# Mutational analysis of a nanobody interface with a halobacterial thioredoxin

Target, a thioredoxin from Halobacteria: MSDSQSDSDLADIRAQKRSELKQKLTEDTEDTEDTGDDTTNNEATTAKTPTDPIHITSADEFNAAVTEHDVVLVDFYADWCGPCQMLEPTVKSLAAETAATVLKVDIDQHQSLAQQYQVRGVPTLLLFNDAETVEQIVGVRDESTLRSLIQQYTQ

Starting binder, a nanobody of 118 residues: QVQLVETGGGLVQAGGSLRLSCATSGFTSSDYRRGWYRQAPGKERELVASITRGGSTKYADSVKGRFTISRDNAKNTISLEMNSLKPDDTAVYYCNIFIAGEVFRFNWGQGTQVTVSS

The predicted pose of the binder on its target:
Amino acid sequence: MSDSQSDSDLADIRAQKRSELKQKLTEDTEDTEDTGDDTTNNEATTAKTPTDPIHITSADEFNAAVTEHDVVLVDFYADWCGPCQMLEPTVKSLAAETAATVLKVDIDQHQSLAQQYQVRGVPTLLLFNDAETVEQIVGVRDESTLRSLIQQYTQ
Amino acid sequence: QVQLVETGGGLVQAGGSLRLSCATSGFTSSDYRRGWYRQAPGKERELVASITRGGSTKYADSVKGRFTISRDNAKNTISLEMNSLKPDDTAVYYCNIFIAGEVFRFNWGQGTQVTVSS
């Protein structure tokens, strides 16, 4: 009788969802058969990194992006938020000029993502490396600061 | 610390109406934007309607034309008039306030239950 319904059950569910996402990515990538195994020789082909920010339309799209790309910068924003608008050219430049994939998440449409990552206000940036949050930046920061943070994880 | 208290929830038949109210206390500056969000069982919390101090509004598509948000700055309250209610409107309704600043932080009330029976 020791297994009460608790936070440990939620953690198990979350871990299972991450495993399912990794399986989905694997299924999609093995479609075309080539004869050679040389594609498995760690072809360090950088996945095509989008050069513009991606506007998230679903939690599934968000989860796929943070799993598929090595470094992901996530911009939680609202369209009525002036400081968020001030960040827009900065995150656009980072998407174009760094190896980070940049996602934009509208908190009016995606409250559950904000809650899941304990985002308590806008603007808030999250930096992911290998599908894990490694930095949380609350408020506006200049481009050089954000670029330096990204570079710590893309070298 | 901002405190928000929602009232006006309850049980209503489909096609009926309710009016929610949210009283705000514990802050001394103008807010920027206030709103109503809702969360049905097993679903994400979603925006229902929001309103600025100047009266500009935003509505979710699912409630547009049926719900009306209003504010009374003198009483420091907002209201949500809900008409033509449907079972899909069943949810806990949360009041929220964004106070102006470099970061617009969420400030949530405890919520009020709205149940629409068919």

The site included the target's W80-C81-G82-P83 segment, part of the familiar thioredoxin active-site motif. Nearby lay the acidic D79, D106 and D108, the hydrophobic I107 and V138, helical Q111 and S112, and the loop from V119 to P123. The nanobody met this surface with its three CDR loops and several framework residues. Numbering is sequential along each chain, without an antibody scheme.

All structures and binding effects described here were model predictions, and experiments might show otherwise. Each trial applied mutations to the best design so far, called the baseline, and was compared with it.

## CDR3 and its neighbours around target W80

Trial 1 combined R33L with F104M, and predicted affinity decreased sharply. In the baseline, binder R33 in CDR1 and F104 in CDR3 both lay against target W80. F104 also touched target P83 and shared a backbone hydrogen bond with target V122. The variant could not be placed reliably on the target, and neither mutation could be singled out as the cause.

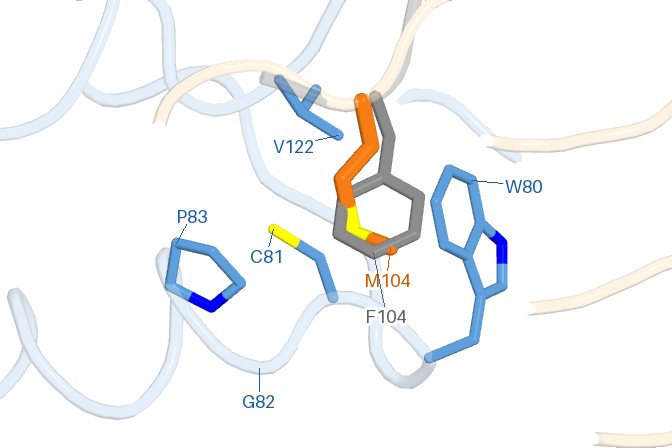
F104M near target W80, C81, P83 and V122, with the old side chain in gray, the new one in orange and target residues in blue. Dashes in these pictures mark polar contacts in a single prediction; the text follows the consensus of the predictions, so the two can differ.

Trial 2, pairing F98W with F106S in CDR3, ranked lower. Binder F98 had rested on target W80, while binder F106 had covered target I107, R120 and G121 and hydrogen-bonded to R120 backbone to backbone. No dependable binding mode emerged. Crowding by tryptophan, the loss of a ring to serine, or both might have been responsible.

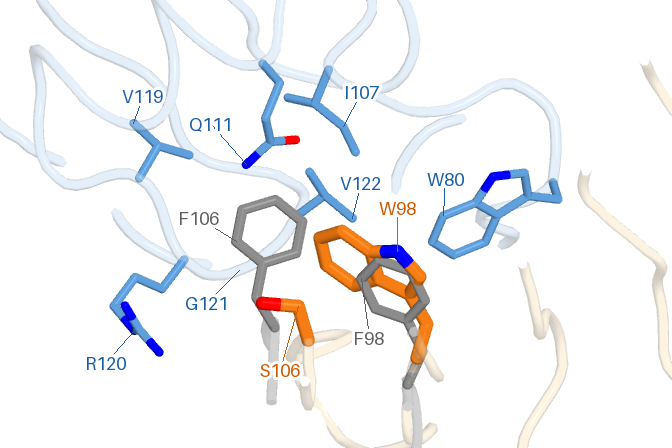
F98W and F106S with target W80, I107, Q111 and V119 to V122.

In trial 3, F104L increased predicted affinity. Leucine kept the contact with target W80 and the backbone bond to V122, but touched C81 in place of P83. Binder Y32 also gained a hydrogen bond to the backbone of target G82. The smaller hydrophobic side chain may have let CDR1 settle closer to the target. F104L entered the baseline.

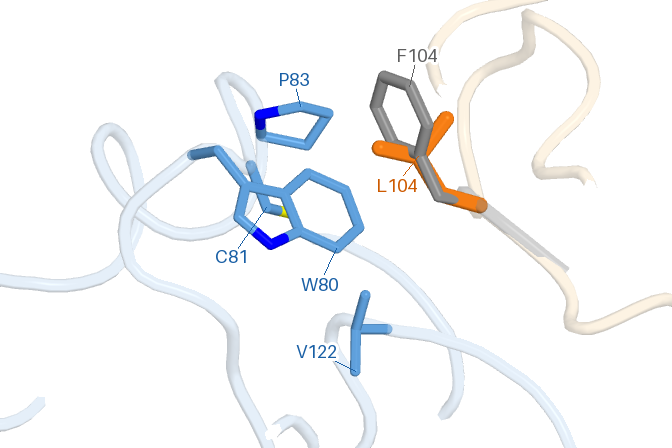
F104L beside target W80, C81, P83 and V122.

V103N, in trial 4, was far inferior by the score. Binder V103 in CDR3 had lain against target G121 and V138. Asparagine still reached V138 and formed a hydrogen bond to the G121 backbone, but the nanobody bound in a different pose. The new bond probably did not compensate for placing a polar amide on a nonpolar patch.

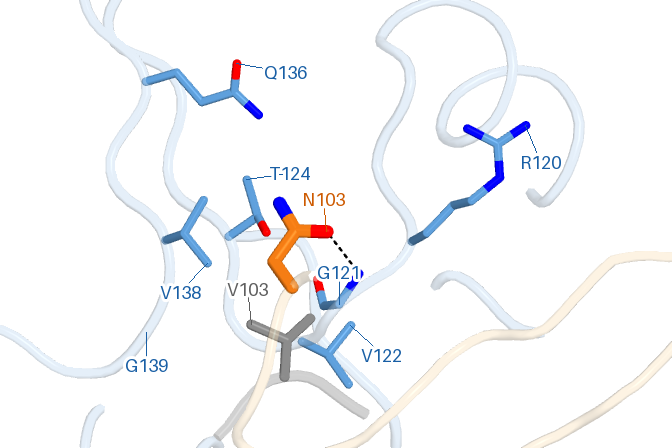
V103N among target residues including G121, V122 and V138.

## CDR1 and CDR2 along target D79 to G82

Trial 5 introduced Y32R, which ranked much lower. The CDR1 tyrosine had stacked against target W80 and hydrogen-bonded to the backbone of W80 and G82. With arginine, the complex had no well-defined arrangement. A flexible, charged chain presumably could not replace a rigid ring that both packs and positions a hydroxyl group.

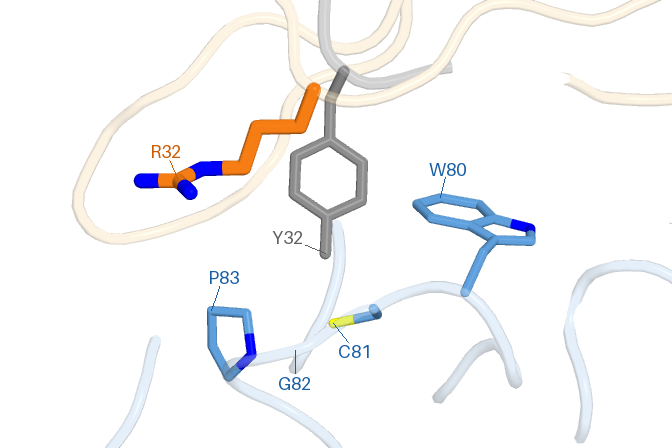
Y32R next to target W80, C81, G82 and P83.

With K58Q in trial 6, predicted affinity decreased steeply. Binder K58 in CDR2 had formed salt bridges with target D79 and D108, whereas glutamine only grazed target W80. A new contact between binder F98 and target I107 did not make up the difference. Glutamine is polar but neutral, which suggested that this acidic patch needed a positive charge.

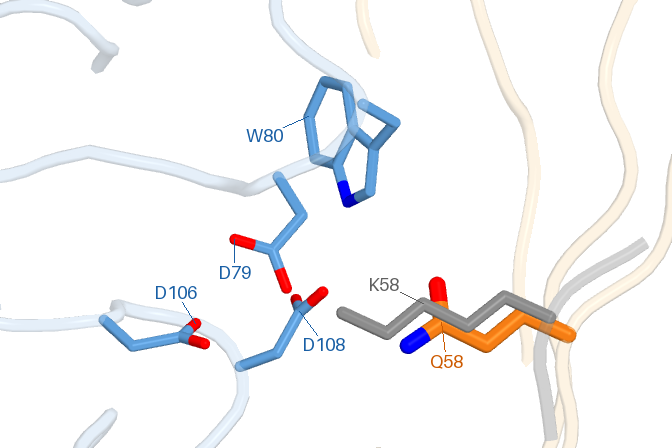
K58Q with target D79, W80, D106 and D108.

Trial 7 tested Y32W, and the variant was markedly inferior by the score. No trustworthy pose was found to replace the tyrosine's contacts with target W80 and G82. Aromatic character alone therefore seemed insufficient: tryptophan is bulkier and, like arginine, lacks the phenolic hydroxyl.

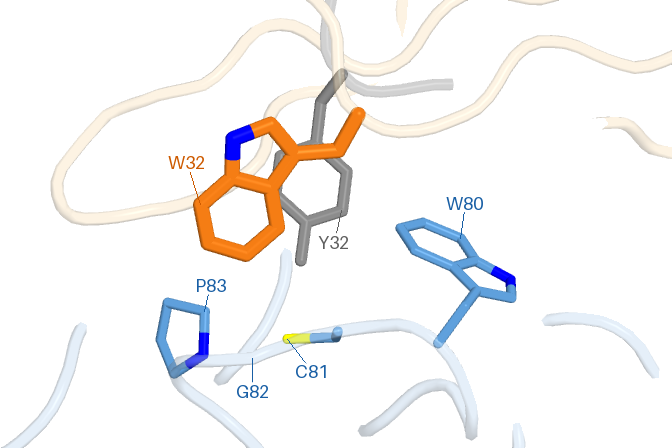
Y32W next to the target segment W80 to P83.

R33Y and K58D together, in trial 8, ranked far below the baseline. They replaced the arginine lying on target W80 and the lysine paired with target D79 and D108, and the placement of the nanobody became uncertain. Repulsion between binder D58 and the target aspartates would agree with trial 6, although the effect of R33Y could not be separated.

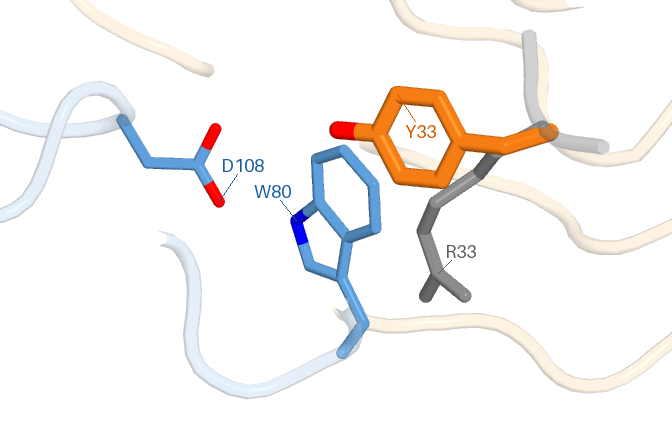
R33Y near target W80 and D108, with the variant laid onto the earlier design's pose.

## CDR positions outside the contact surface

In trial 9, T52S ranked higher. Neither threonine nor serine at this CDR2 position made a persistent contact with the target, although binder V103 newly touched target V122. Removing a methyl group may have adjusted the loops indirectly, but the contacts offered no clear explanation. T52S was carried forward.

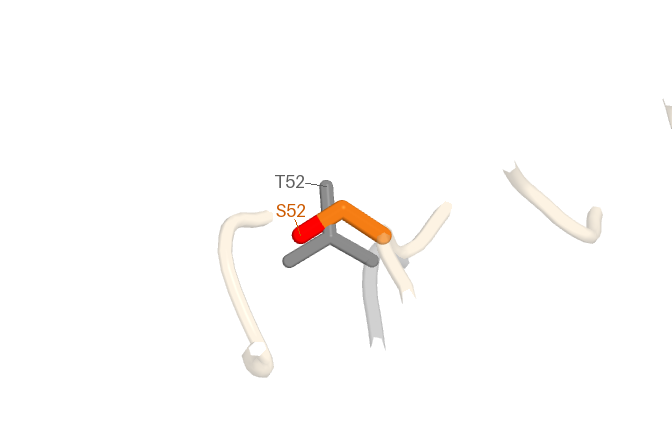
T52S, with no target residue close enough to be drawn.

Trial 10, S30N, left predicted affinity essentially unchanged. This CDR1 position had no lasting target contact with either residue, so exchanging one small polar side chain for another plausibly mattered little. The baseline kept S30.

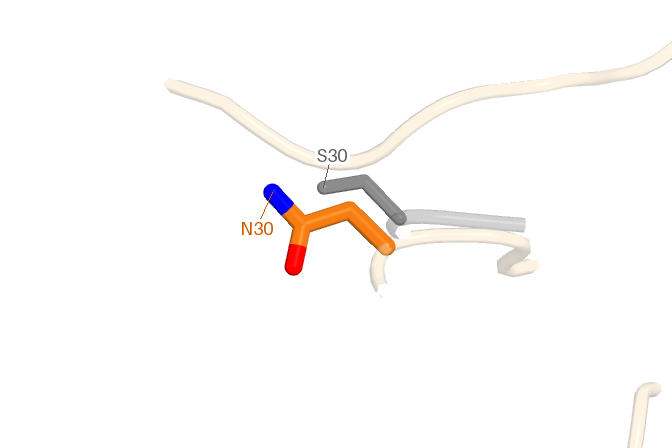
S30N, with no target residue near enough to appear.

## CDR3 between target W80 and R120

F98A, in trial 11, greatly decreased predicted affinity. Binder F98 had spanned target W80 and I107, but alanine reached only W80. Elsewhere, binder F106 gained contacts with target W80 and V122, and binder E44 hydrogen-bonded to target S112. Binder L47, however, lost its backbone bond to target D108, and binder W108 left target Q111. The phenyl ring apparently filled a space on which the seating of the framework also depended.

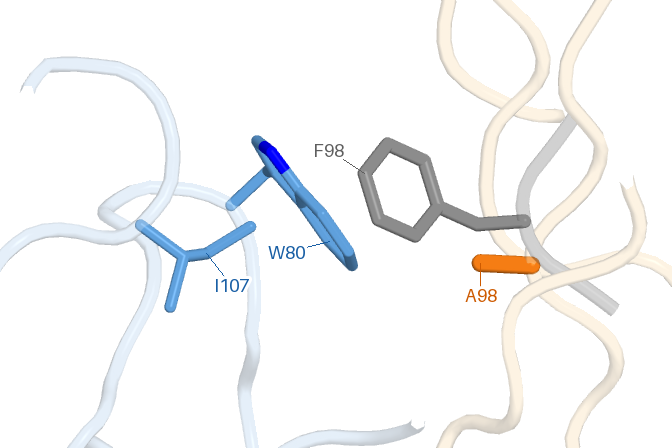
F98A with target W80 and I107.

Trial 12 made L104N, which proved far inferior by the score. Leucine had contacted target W80 and C81 and held the backbone bond to V122. Asparagine maintained none of these, and the pose changed. Because the side chains are similar in size, polarity was the likelier problem.

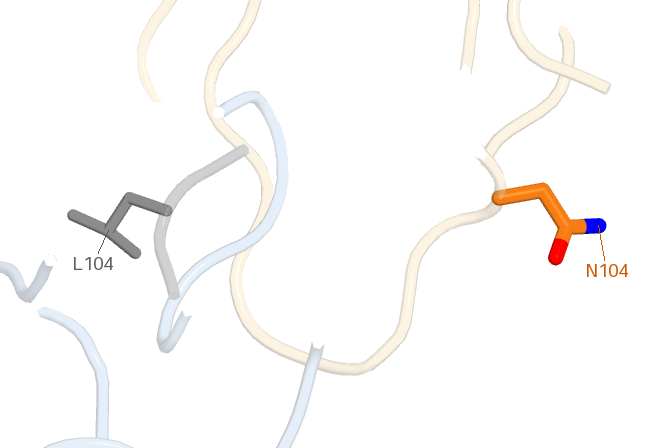
L104N, with the old binder laid onto the new pose and no target residue close enough to be drawn.

The combination of F98H and R105Y in trial 13 ranked much lower. Binder F98 had contacted target W80 and I107, and binder R105 had leaned on target R120. The variant yielded no convincing complex. A smaller, more polar ring at position 98 was a plausible cause, but this trial could not distinguish the two mutations.

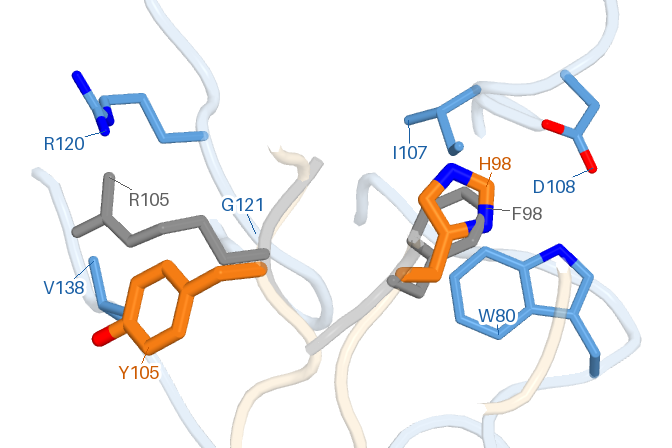
F98H and R105Y with target W80, I107, D108, R120, G121 and V138.

In trial 14, F98P caused a large decrease in predicted affinity. The ring that had linked target W80 and I107 was gone, and the binding geometry was left unresolved. Like alanine, proline offers less hydrophobic surface, and it may also have distorted the backbone at the base of CDR3.

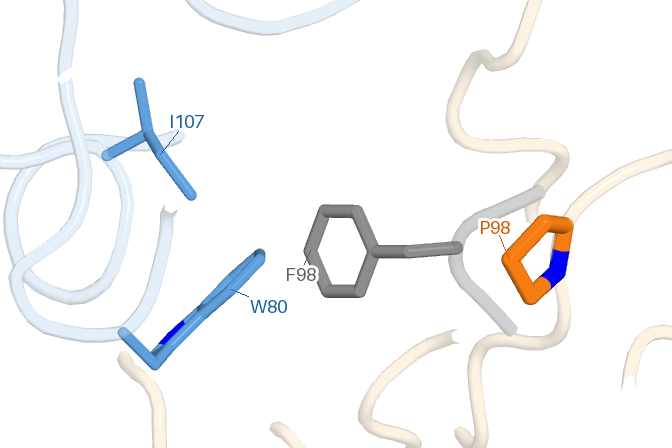
F98P near target W80 and I107, with the variant laid onto the earlier design's pose.

Trial 15 applied L104F, restoring the starting residue, and ranked far lower. Phenylalanine kept leucine's contacts with target W80, C81 and V122 and added P83, but binder Y32 lost its hydrogen bond to target G82. This mirrored trial 3 and supported the inference that extra bulk at position 104 hindered Y32, despite touching more of the target.

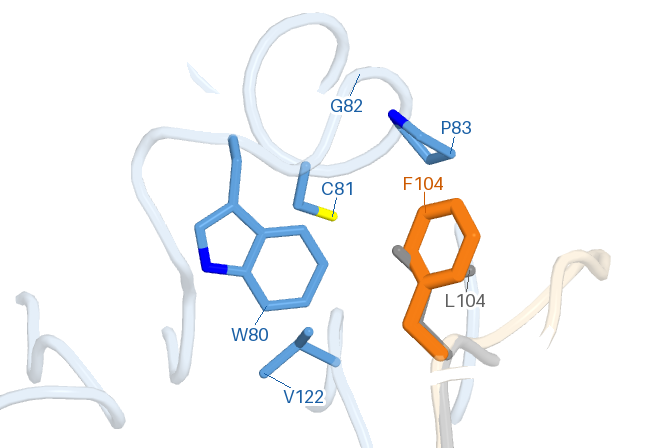
L104F beside target W80 to P83 and V122.

Trial 16 combined D31I with R105Y and was superior by the score. Binder position 31 in CDR1 made no stable target contact before or after. Y105 lay against target R120 as arginine had, while binder V103 lost its contact with target V122. Tyrosine may have relieved repulsion between the arginines and offered a ring for stacking, but the gain could not be assigned to either mutation. The result did point to F98H as the likelier liability in trial 13. Both mutations were retained.

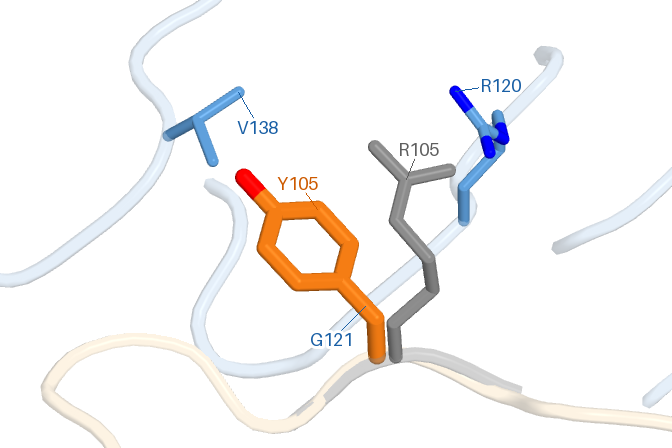
R105Y with target R120, G121 and V138.

## What the target favored

The best design carried D31I, T52S, F104L and R105Y. It ranked far higher than the starting nanobody, and its interface was predicted with confidence.

Final binder: QVQLVETGGGLVQAGGSLRLSCATSGFTSSIYRRGWYRQAPGKERELVASISRGGSTKYADSVKGRFTISRDNAKNTISLEMNSLKPDDTAVYYCNIFIAGEVLYFNWGQGTQVTVSS

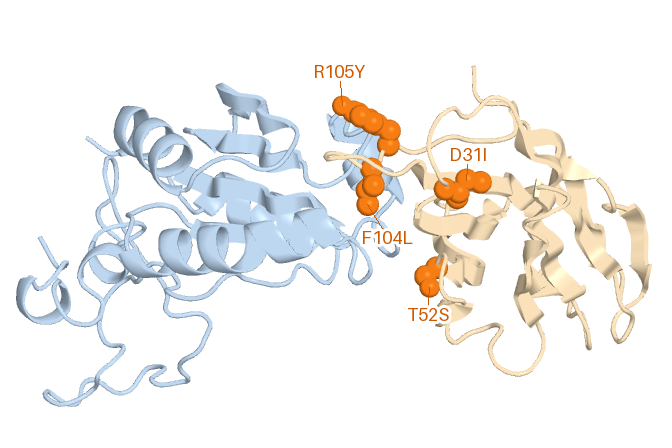
The final complex, with the target in pale blue, the binder in pale orange and the side chains that differ from the start as orange spheres.

The predictions favored surrounding target W80 with binder Y32, R33 and F98, with Y32 also bonding to the backbone of target W80 and G82. They favored a medium-sized aliphatic residue, leucine, at binder position 104 beside target C81, and nonpolar V103 against target G121 and V138. Binder K58 supplied the positive charge for target D79, D106 and D108. Backbone bonds from binder L104 and F106 to target V122 and R120 secured CDR3, and tyrosine suited binder position 105 beside that arginine. The roles of binder R33, Y105 and F106 were not tested in isolation, and the framework contacts with target D108, Q111 and S112 were never mutated.

The predictions disfavored polar amides at binder positions 103 and 104, phenylalanine at 104, small residues at 98, arginine or tryptophan at 32, and loss of the charge at 58. The changes they tolerated in CDR1 and CDR2 all lay outside the contact surface, at positions 30, 31 and 52.